The target is the bacterial ribosome maturation factor RimM: MQLEDCFYFGKVIKTHGIKGEISIRIDADEPAAYKQLEFILLEINKKLIPFFIQSLKLNGNKAYVKLQDIETVEKAAEMATLDIYLPIEFLPKLTGNKFYFHEVPGYKVVDEISGLIGKIEKVLEYPSQSIFQIFKNEKEILIPIQDEVIIKVDRRSKTIYIKAPDGLIDLYLNS

The starting design is this minibinder: MYYFRSNKGEGELTVSEAFEIVKKVKKELKKILSEEQFKKAEKAINEFFKKAARNGELYKMLGLL

Predicted starting complex, target first:
Amino acid sequence: MQLEDCFYFGKVIKTHGIKGEISIRIDADEPAAYKQLEFILLEINKKLIPFFIQSLKLNGNKAYVKLQDIETVEKAAEMATLDIYLPIEFLPKLTGNKFYFHEVPGYKVVDEISGLIGKIEKVLEYPSQSIFQIFKNEKEILIPIQDEVIIKVDRRSKTIYIKAPDGLIDLYLNS
Amino acid sequence: MYYFRSNKGEGELTVSEAFEIVKKVKKELKKILSEEQFKKAEKAINEFFKKAARNGELYKMLGLL
């Protein structure tokens, strides 16, 4: 399993109990979405190794986990401090105007005034904001990702409808 | 995991805020420049803004004030 196909989920904190359970911290958003998780990937020597879950008891952003074939405190202790990853396909489906940045490349962008302005090449991420990088042929248009700009995300047609700040699209088109 | 969110660091400019600066500066320059000189200034300001947005350097737009 390649790291690029996975997302960081959290970290093993310590052993739990005497039969090989571990406690983990979940650093992903919405931990409750992972109540029925079937396995985790632990990073060991720069490799992602799968461990299947027999039981998981979720409590906020923490969980007690019984891993298959991990039956002793000694084996569980070897896992303390390991980083936990999951396959990208395990991400919960988002609805409404929420979306993962990795899902939107290739989406069309339609502005309420300007119409179709191109397709998303990627999301540019900066500490204070994220920006759609959009191309129509060779013209680059950068649109801020903000609540007041994003009108609708239509996953069926792979289209994002926007209301760009007045004049912004014209600035990019008239260069 | 990354998805749409809104969060602003202190002292940083969003694209919308930086674009408001651009509009204000253009409005003031249009009052004092000839039509030909304004078109040159406008082109330079637009290129400065686009480069800053592409590179995550929108704080530089504060230097136009």
């Amino acid at each position: 399993m390649q790291l690029e196909d996975c997302f960081y989920f959290g970290k093993v904190i310590k052993t739990h109990g005497i039969k090989g359970e571990i406690s983990i911290r979940i650093d992903a958003d919405e931990p409750a979405a992972y109540k029925q998780l079937e396995f985790i990937l632990l990073e060991i020597n720069k490799k992602l190794i799968p461990f299947f879950i027999q039981s998981l008891k979720l409590n906020g952003n923490k969980a007690y986990v019984k891993l298959q074939d991990i039956e002793t405190v000694e084996k569980a202790a070897e896992m303390a401090t390991l980083d936990i990853y999951l396959p990208i396909e395990f991400l919960p489906k988002l609805t409404g105007n929420k979306f993962y940045f990795h899902e939107v490349p290739g989406y069309k962008v339609v502005d309420e005034i300007s119409g179709l302005i191109g397709k998303i090449e990627k999301v540019l991420e900066y500490p204070s904001q994220s920006i759609f990088q959009i191309f129509k042929n060779e013209k680059e248009i950068l649109i801020p990702i903000q609540d007041e700009v994003i009108i609708k995300v239509d996953r069926r047609s792979k289209t994002i409808y926007i209301k760009a700040p007045d004049g912004l699209i014209d600035l990019y088109l008239n260069s | 995991m990354y998805y749409f969110r809104s969060n602003k660091g202190e002292g940083e400019l969003t694209v919308s805020e930086a674009f408001e600066i651009v509009k204000k500066v253009k409005k003031e320059l249009k009052k004092i420049l000839s039509e030909e000189q304004f078109k040159k200034a406008e082109k330079a300001i637009n290129e400065f803004f686009k480069k800053a947005a592409r590179n995550g350097e929108l704080y530089k737009m504060l230097g136009l004030l």

The structures, and the effect of each sequence change, are inferred by computation rather than measured.

The first mutant is Phe4Leu + Phe19Gly + Lys26Tyr. The binder's Phe4 rests on the target's Phe99, Ile145 and Asp147, Phe19 covers Gly167, Leu168 and Leu171, and Lys26 grazes Leu171. The combination is predicted to diminish binding sharply. No reliable complex emerges, plausibly because two aromatic contacts go at once and glycine weakens the first helix.

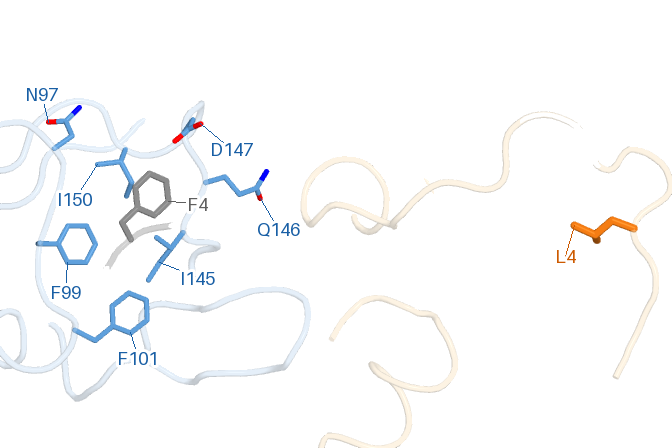
Phe4Leu, overlaid on the earlier pose near target Phe99, Ile145 and Asp147, with the old side chain gray, the new one orange and target residues blue. In every panel, a dashed line is a polar contact in that particular model; the text goes by what most predictions agree on, which may be fewer bonds.

Phe4His + Ala53Arg alters the same phenylalanine and a second-helix alanine lying close to the target's Tyr126, Ile131, Leu142 and Tyr172. It is predicted to be strongly deleterious. The binder's placement becomes uncertain; histidine is more polar than phenylalanine, and arginine may be too large and charged for its hydrophobic surroundings.

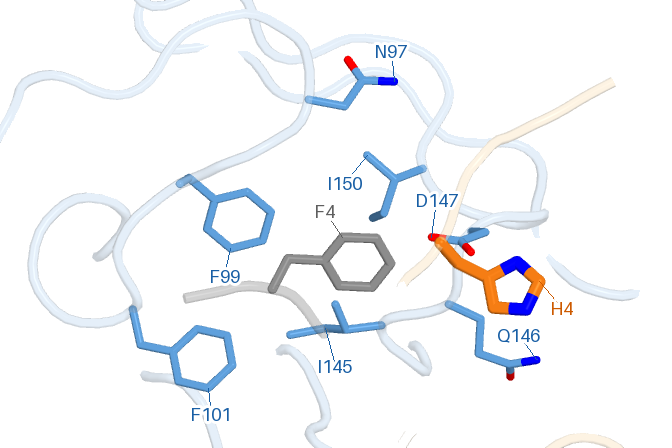
Phe4His, overlaid on the earlier pose beside target Phe99, Ile145 and Asp147.

In Gly9Ala + Val15Ser + Glu47Met, the valine packs against the target's Ile131, Pro144 and Leu168 and hydrogen-bonds through its backbone to Gln129, while Gly9 and Glu47 just reach Ser128 and Ser175. This mutant is predicted to diminish binding. Ser15 keeps only Pro144, and the other two make no lasting contact. A small hydroxyl side chain probably fills this greasy site poorly.

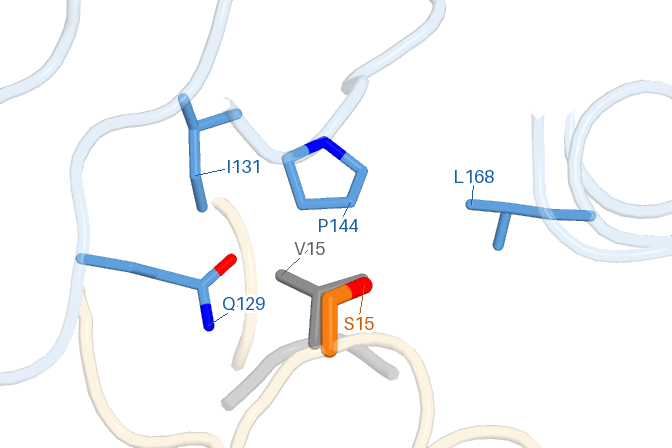
Val15Ser with target Gln129, Ile131, Pro144 and Leu168.

Thr14Ser + Phe49Tyr + Asn55Leu changes a ring seated on the target's Leu168, Leu171 and Tyr172, and two residues brushing Gln129 and Tyr126. The set is predicted to be deleterious. Tyr49 keeps the same partners, Leu55 gains a backbone hydrogen bond to target Tyr126 and Phe19 reaches Pro165, while Glu12 loses Ser128. These contacts offer no clear explanation, though partly burying the tyrosine hydroxyl could be costly.

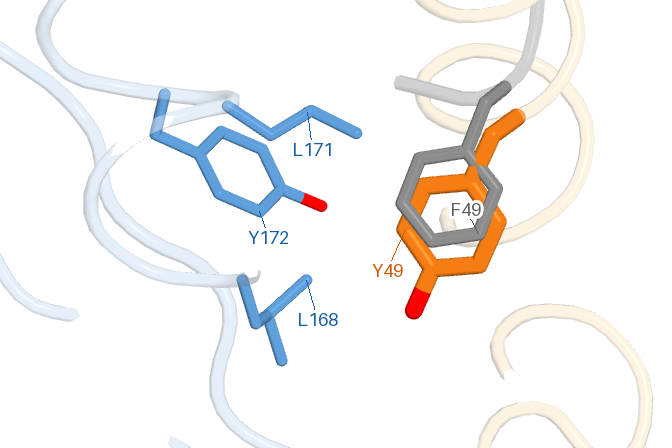
Phe49Tyr against target Leu168, Leu171 and Tyr172.

Phe4Trp + Val15Ile + Phe19Leu revisits three hydrophobic residues, which sit on the target's Phe99 and Ile145, on Ile131 and Pro144, and on Leu168 and Leu171, respectively. It is predicted to boost binding and becomes the current lead. Ile15 retains valine's contacts, Leu19 settles on target Pro165 and Leu168, and the binder's Lys23 now hydrogen-bonds to the Asp166 backbone; Trp4 touches only lightly. A closer fit of the first helix is plausible, but no single substitution can claim the gain.

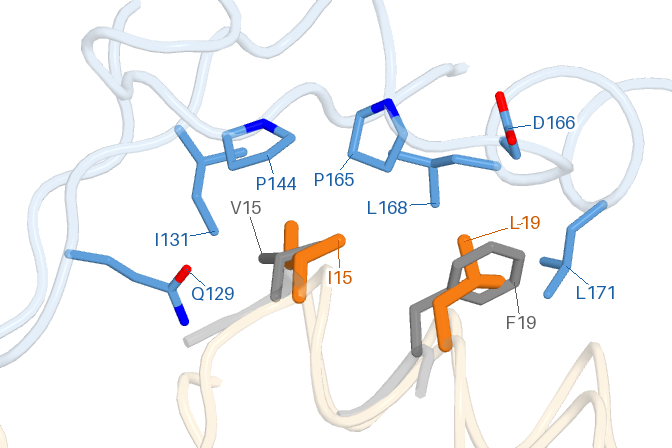
Val15Ile and Phe19Leu among target Ile131, Pro144, Pro165 and Leu168.

Leu13His + Leu19Ser + Leu58Gln replaces the leucine on the target's Pro165 and Leu168, along with two near Gln129, which Leu13 bonds through its backbone. The result is predicted to be severely deleterious. The model cannot dock it convincingly, and three polar replacements may undermine both the interface and the binder's own core.

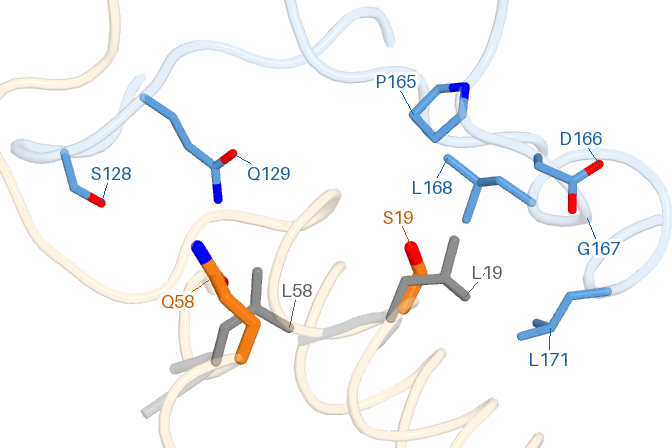
Leu19Ser and Leu58Gln with target Gln129, Pro165 and Leu168.

Glu47Leu + Lys50Trp + Asn55Trp falls on the second helix, where Lys50 lies along the target's Leu171 and Tyr172 and hydrogen-bonds to Ser175, and the other two skim Ser175 and Tyr126. It is predicted to diminish binding greatly. With no dependable structure, crowding by the tryptophans is only a guess.

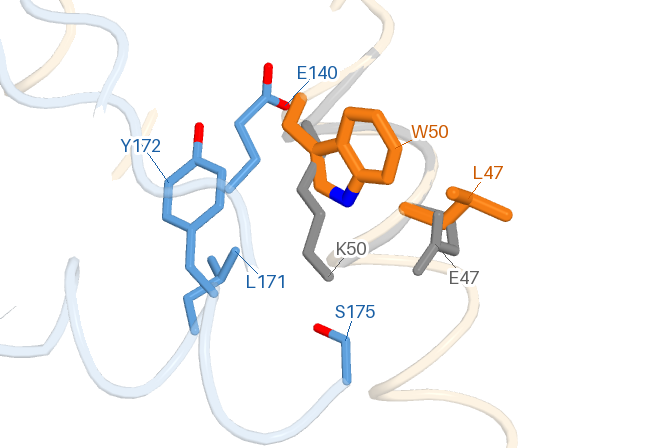
Lys50Trp and Glu47Leu, overlaid on the earlier pose near target Leu171, Tyr172 and Ser175.

Met1Leu + Leu19Tyr changes the residues resting on the target's Tyr100 and on Pro165 and Leu168. This pair is predicted to be highly deleterious. Leu1 loses contact. Tyr19 packs on target Gly167, Leu168 and Leu171 and bonds to the Asp166 and Gly167 backbone, but Lys23 loses its bond to Asp166. The larger ring may displace a better arrangement despite its added contacts.

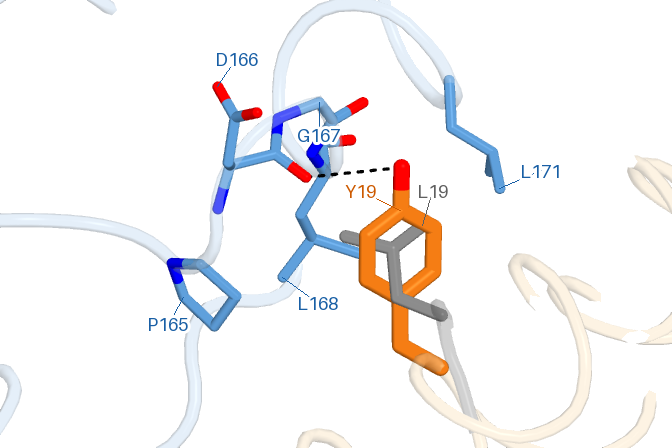
Leu19Tyr beside target Asp166, Gly167, Leu168 and Leu171.

Glu12Ser + Leu19Pro takes that same leucine together with a glutamate lying against the target's Ser128. It is predicted to diminish binding markedly. No credible binding mode remains, probably because proline this far into the first helix breaks its backbone hydrogen bonding.

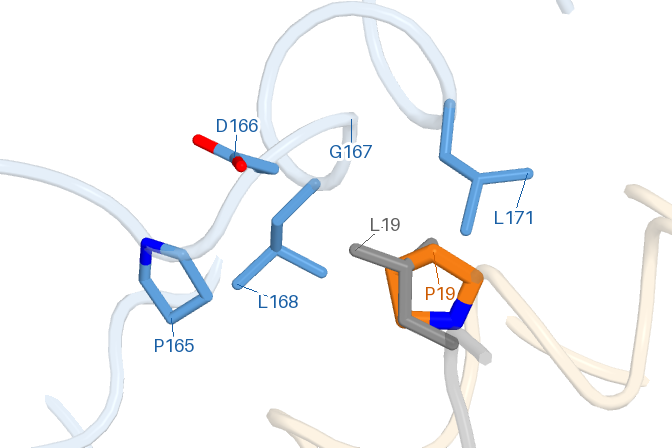
Leu19Pro near target Pro165 and Leu168.

Arg5Lys + Glu12Lys + Glu47Ser involves two residues at the target's Ser128, Glu12 being the closer, and one grazing Ser175. The trio is predicted to be deleterious. Lys5 now brushes target Asp29, Lys12 loosens on Ser128 and Ser47 makes no stable contact. These are small losses, so the added positive charge may also matter.

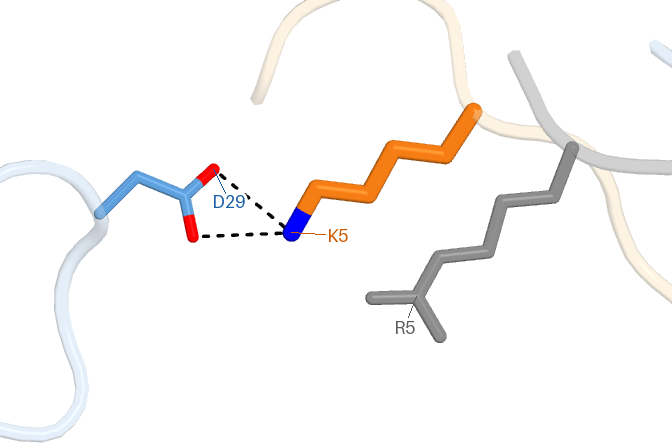
Arg5Lys with target Asp29.

In Gly11Asp + Ile15Val + Ser16Glu, the glycine has no regular partner, the isoleucine sits on the target's Ile131, Pro144 and Leu168, and the serine lightly touches Gln146 and Pro165. The mutant is predicted to diminish binding. Glu16 bonds to target Gln146 and packs on Pro165, and Met1 reaches Phe101, but Val15 loses Ile131 and Asp11 stays unengaged. Thinner packing, or new acids facing an acidic target, may outweigh the gains.

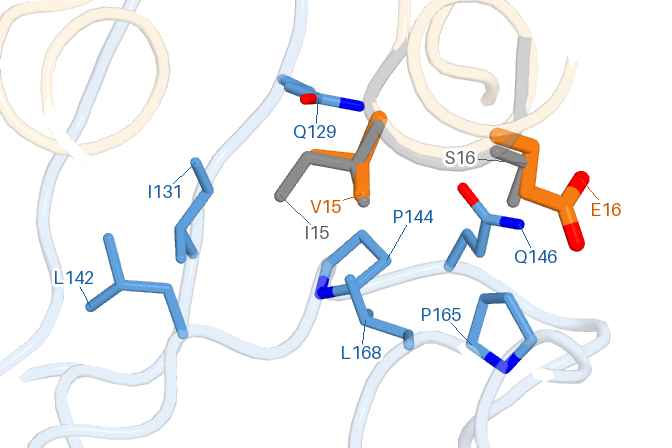
Ile15Val and Ser16Glu with target Ile131, Pro144, Gln146 and Pro165.

Met1Gln + Ile15Val + Ser16Pro changes the same isoleucine and serine, plus the methionine on the target's Tyr100. It is predicted to be about neutral, and the current lead stays. Gln1 merely grazes target Glu125, Val15 keeps all of isoleucine's partners, and Pro16 packs on Pro144 and Gln146. Proline is presumably tolerated because it sits in the helix's first turn.

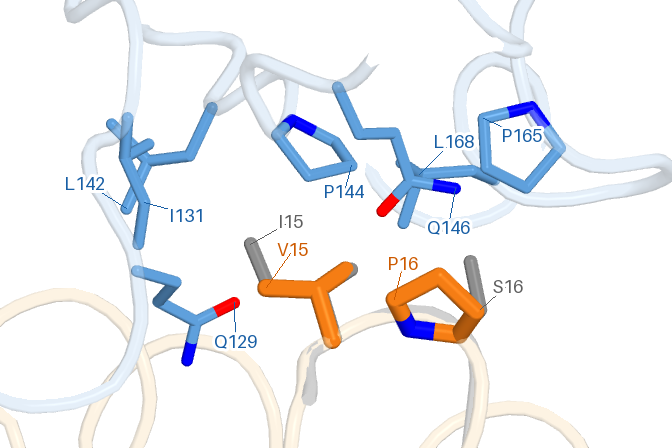
Ile15Val and Ser16Pro with target Ile131, Pro144 and Gln146.

Met1Leu + Trp4Val + Arg54Gln alters the contact with the target's Tyr100, a light touch on Ile145 through Asp147, and an arginine that salt-bridges Glu140 and bonds through its backbone to Tyr126. It is predicted to be very deleterious. No well-defined complex forms. Glutamine cannot keep the salt bridge, though losing the ring at position 4 could matter as much.

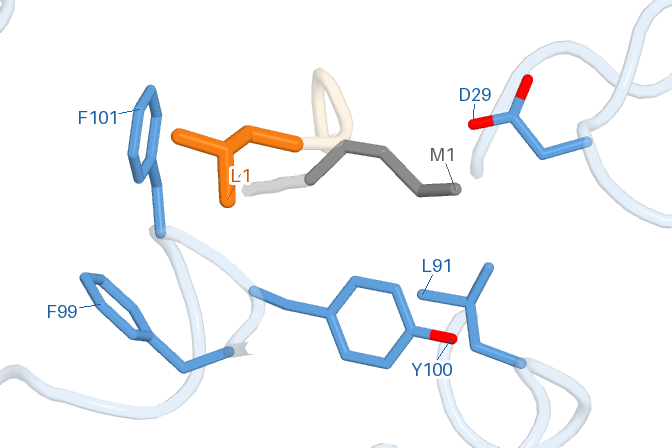
Met1Leu near target Phe99, Tyr100 and Phe101.

Ser6Asn + Lys8Ala + Ser16Pro changes two loop residues without steady partners and the serine beside the target's Gln146 and Pro165. It is predicted to be beneficial and takes over as the current lead. Pro16 packs on target Pro144 and Ile15 extends to Leu142, while Asn6 and Ala8 remain free. Proline may stiffen the start of the helix, but it also appeared in a neutral mutant, so its companions probably matter.

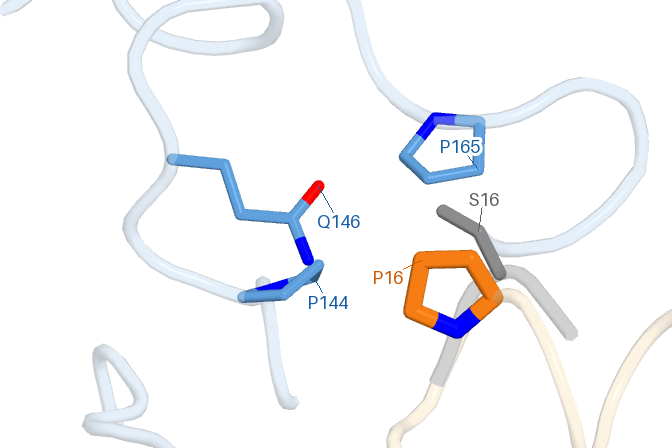
Ser16Pro with target Pro144, Gln146 and Pro165.

Thr14Leu + Gly56Met enlarges residues that just reach the target's Ser128 and Gln129, and Tyr126, respectively. The pair is predicted to diminish binding. Both pack more closely there and Tyr2 gains target Tyr100, but Ile15 loses Leu142 and Leu13 its backbone bond to Gln129. The extra bulk may lever the binder out of its seat.

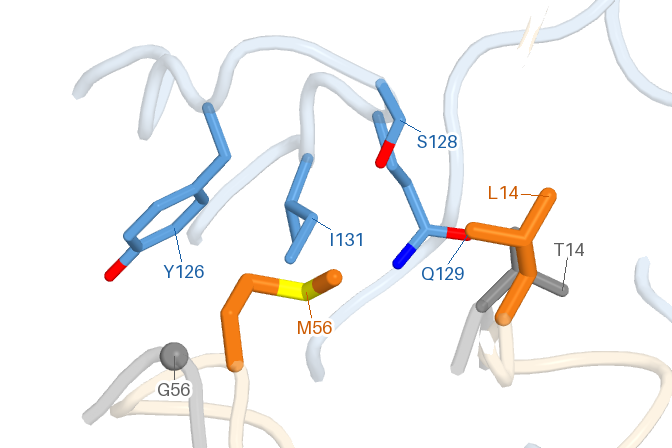
Thr14Leu and Gly56Met around target Tyr126, Ser128 and Gln129.

Tyr3Asn + Asn46Met + Lys50Ser replaces residues lying on the target's Tyr100, on Leu171, and on Leu171 and Tyr172, where Lys50 also bonds to the Tyr172 backbone. It is predicted to be strongly deleterious. The binder finds no trustworthy position, perhaps because shorter side chains at 3 and 50 loosen two separate patches.

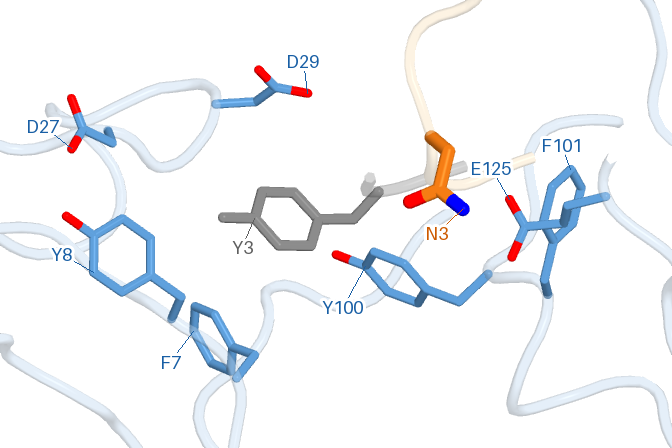
Tyr3Asn, overlaid on the earlier pose near target Asp29, Tyr100 and Phe101.

Met1Trp + Gly9Pro changes residues in faint contact with the target's Tyr100 and Pro127. It is predicted to boost binding and becomes the current lead. Trp1 packs on target His102 and forms a backbone-to-backbone hydrogen bond with Phe101, Pro9 meets Pro127, and Tyr2 bonds to Asp29 and packs on Leu94 and Tyr100. Better anchoring of the N-terminal segment seems to outweigh the lost bonds from Leu13 to Gln129 and Lys50 to Tyr172.

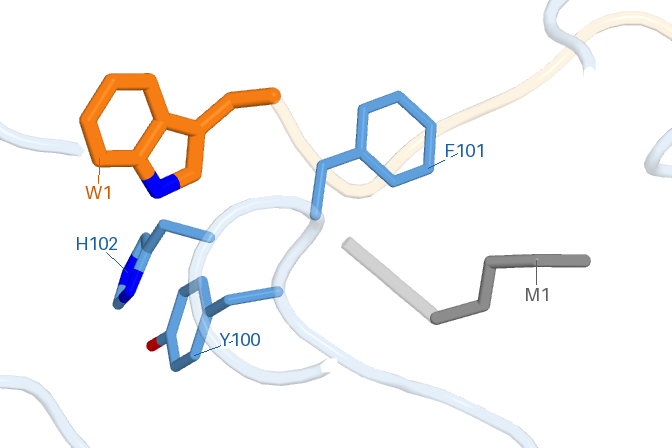
Met1Trp beside target Tyr100, Phe101 and His102, with the old binder overlaid on the new pose.

This is the best design overall, with a confidently modelled interface and predicted binding far better than the start. It carries Met1Trp + Phe4Trp + Ser6Asn + Lys8Ala + Gly9Pro + Val15Ile + Ser16Pro + Phe19Leu: WYYWRNNAPEGELTIPEALEIVKKVKKELKKILSEEQFKKAEKAINEFFKKAARNGELYKMLGLL

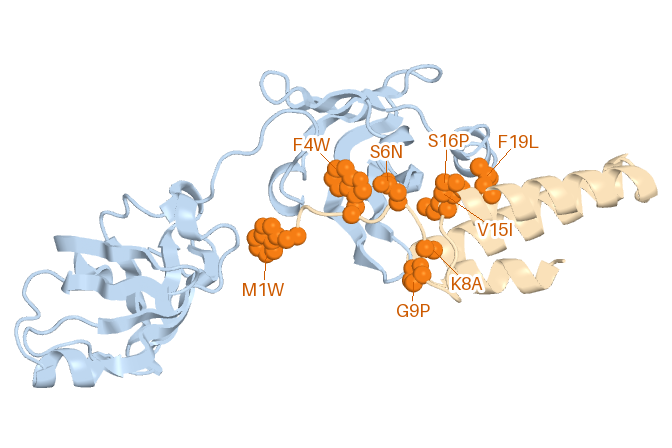
The final complex, with the target pale blue, the binder pale orange and side chains differing from the start as orange spheres.

For RimM, the predictions favor a hydrophobic center: isoleucine or valine at binder position 15 against the target's Ile131, Pro144 and Leu168, leucine at 19 on Leu168, and phenylalanine at 49 on Leu168, Leu171 and Tyr172. Proline suits the start of the helix at 16. Around this center they favor keeping Lys50 along target Leu171 and Tyr172, Arg54 paired with Glu140, and Lys23 bonded to the Asp166 backbone.

They also favor an aromatic N-terminal segment, with Trp1 on the target's His102, Tyr2 on Leu94 and Tyr100, and Trp4 now settled on Phe99, Phe101 and Ile145, while Trp4 and Asn6 both hydrogen-bond to Asp147. Although substitutions were always tested in groups, the predictions argue against serine at 15, glycine, serine, proline or tyrosine at 19, smaller side chains at 4, and added bulk near the target's Tyr126 and Gln129.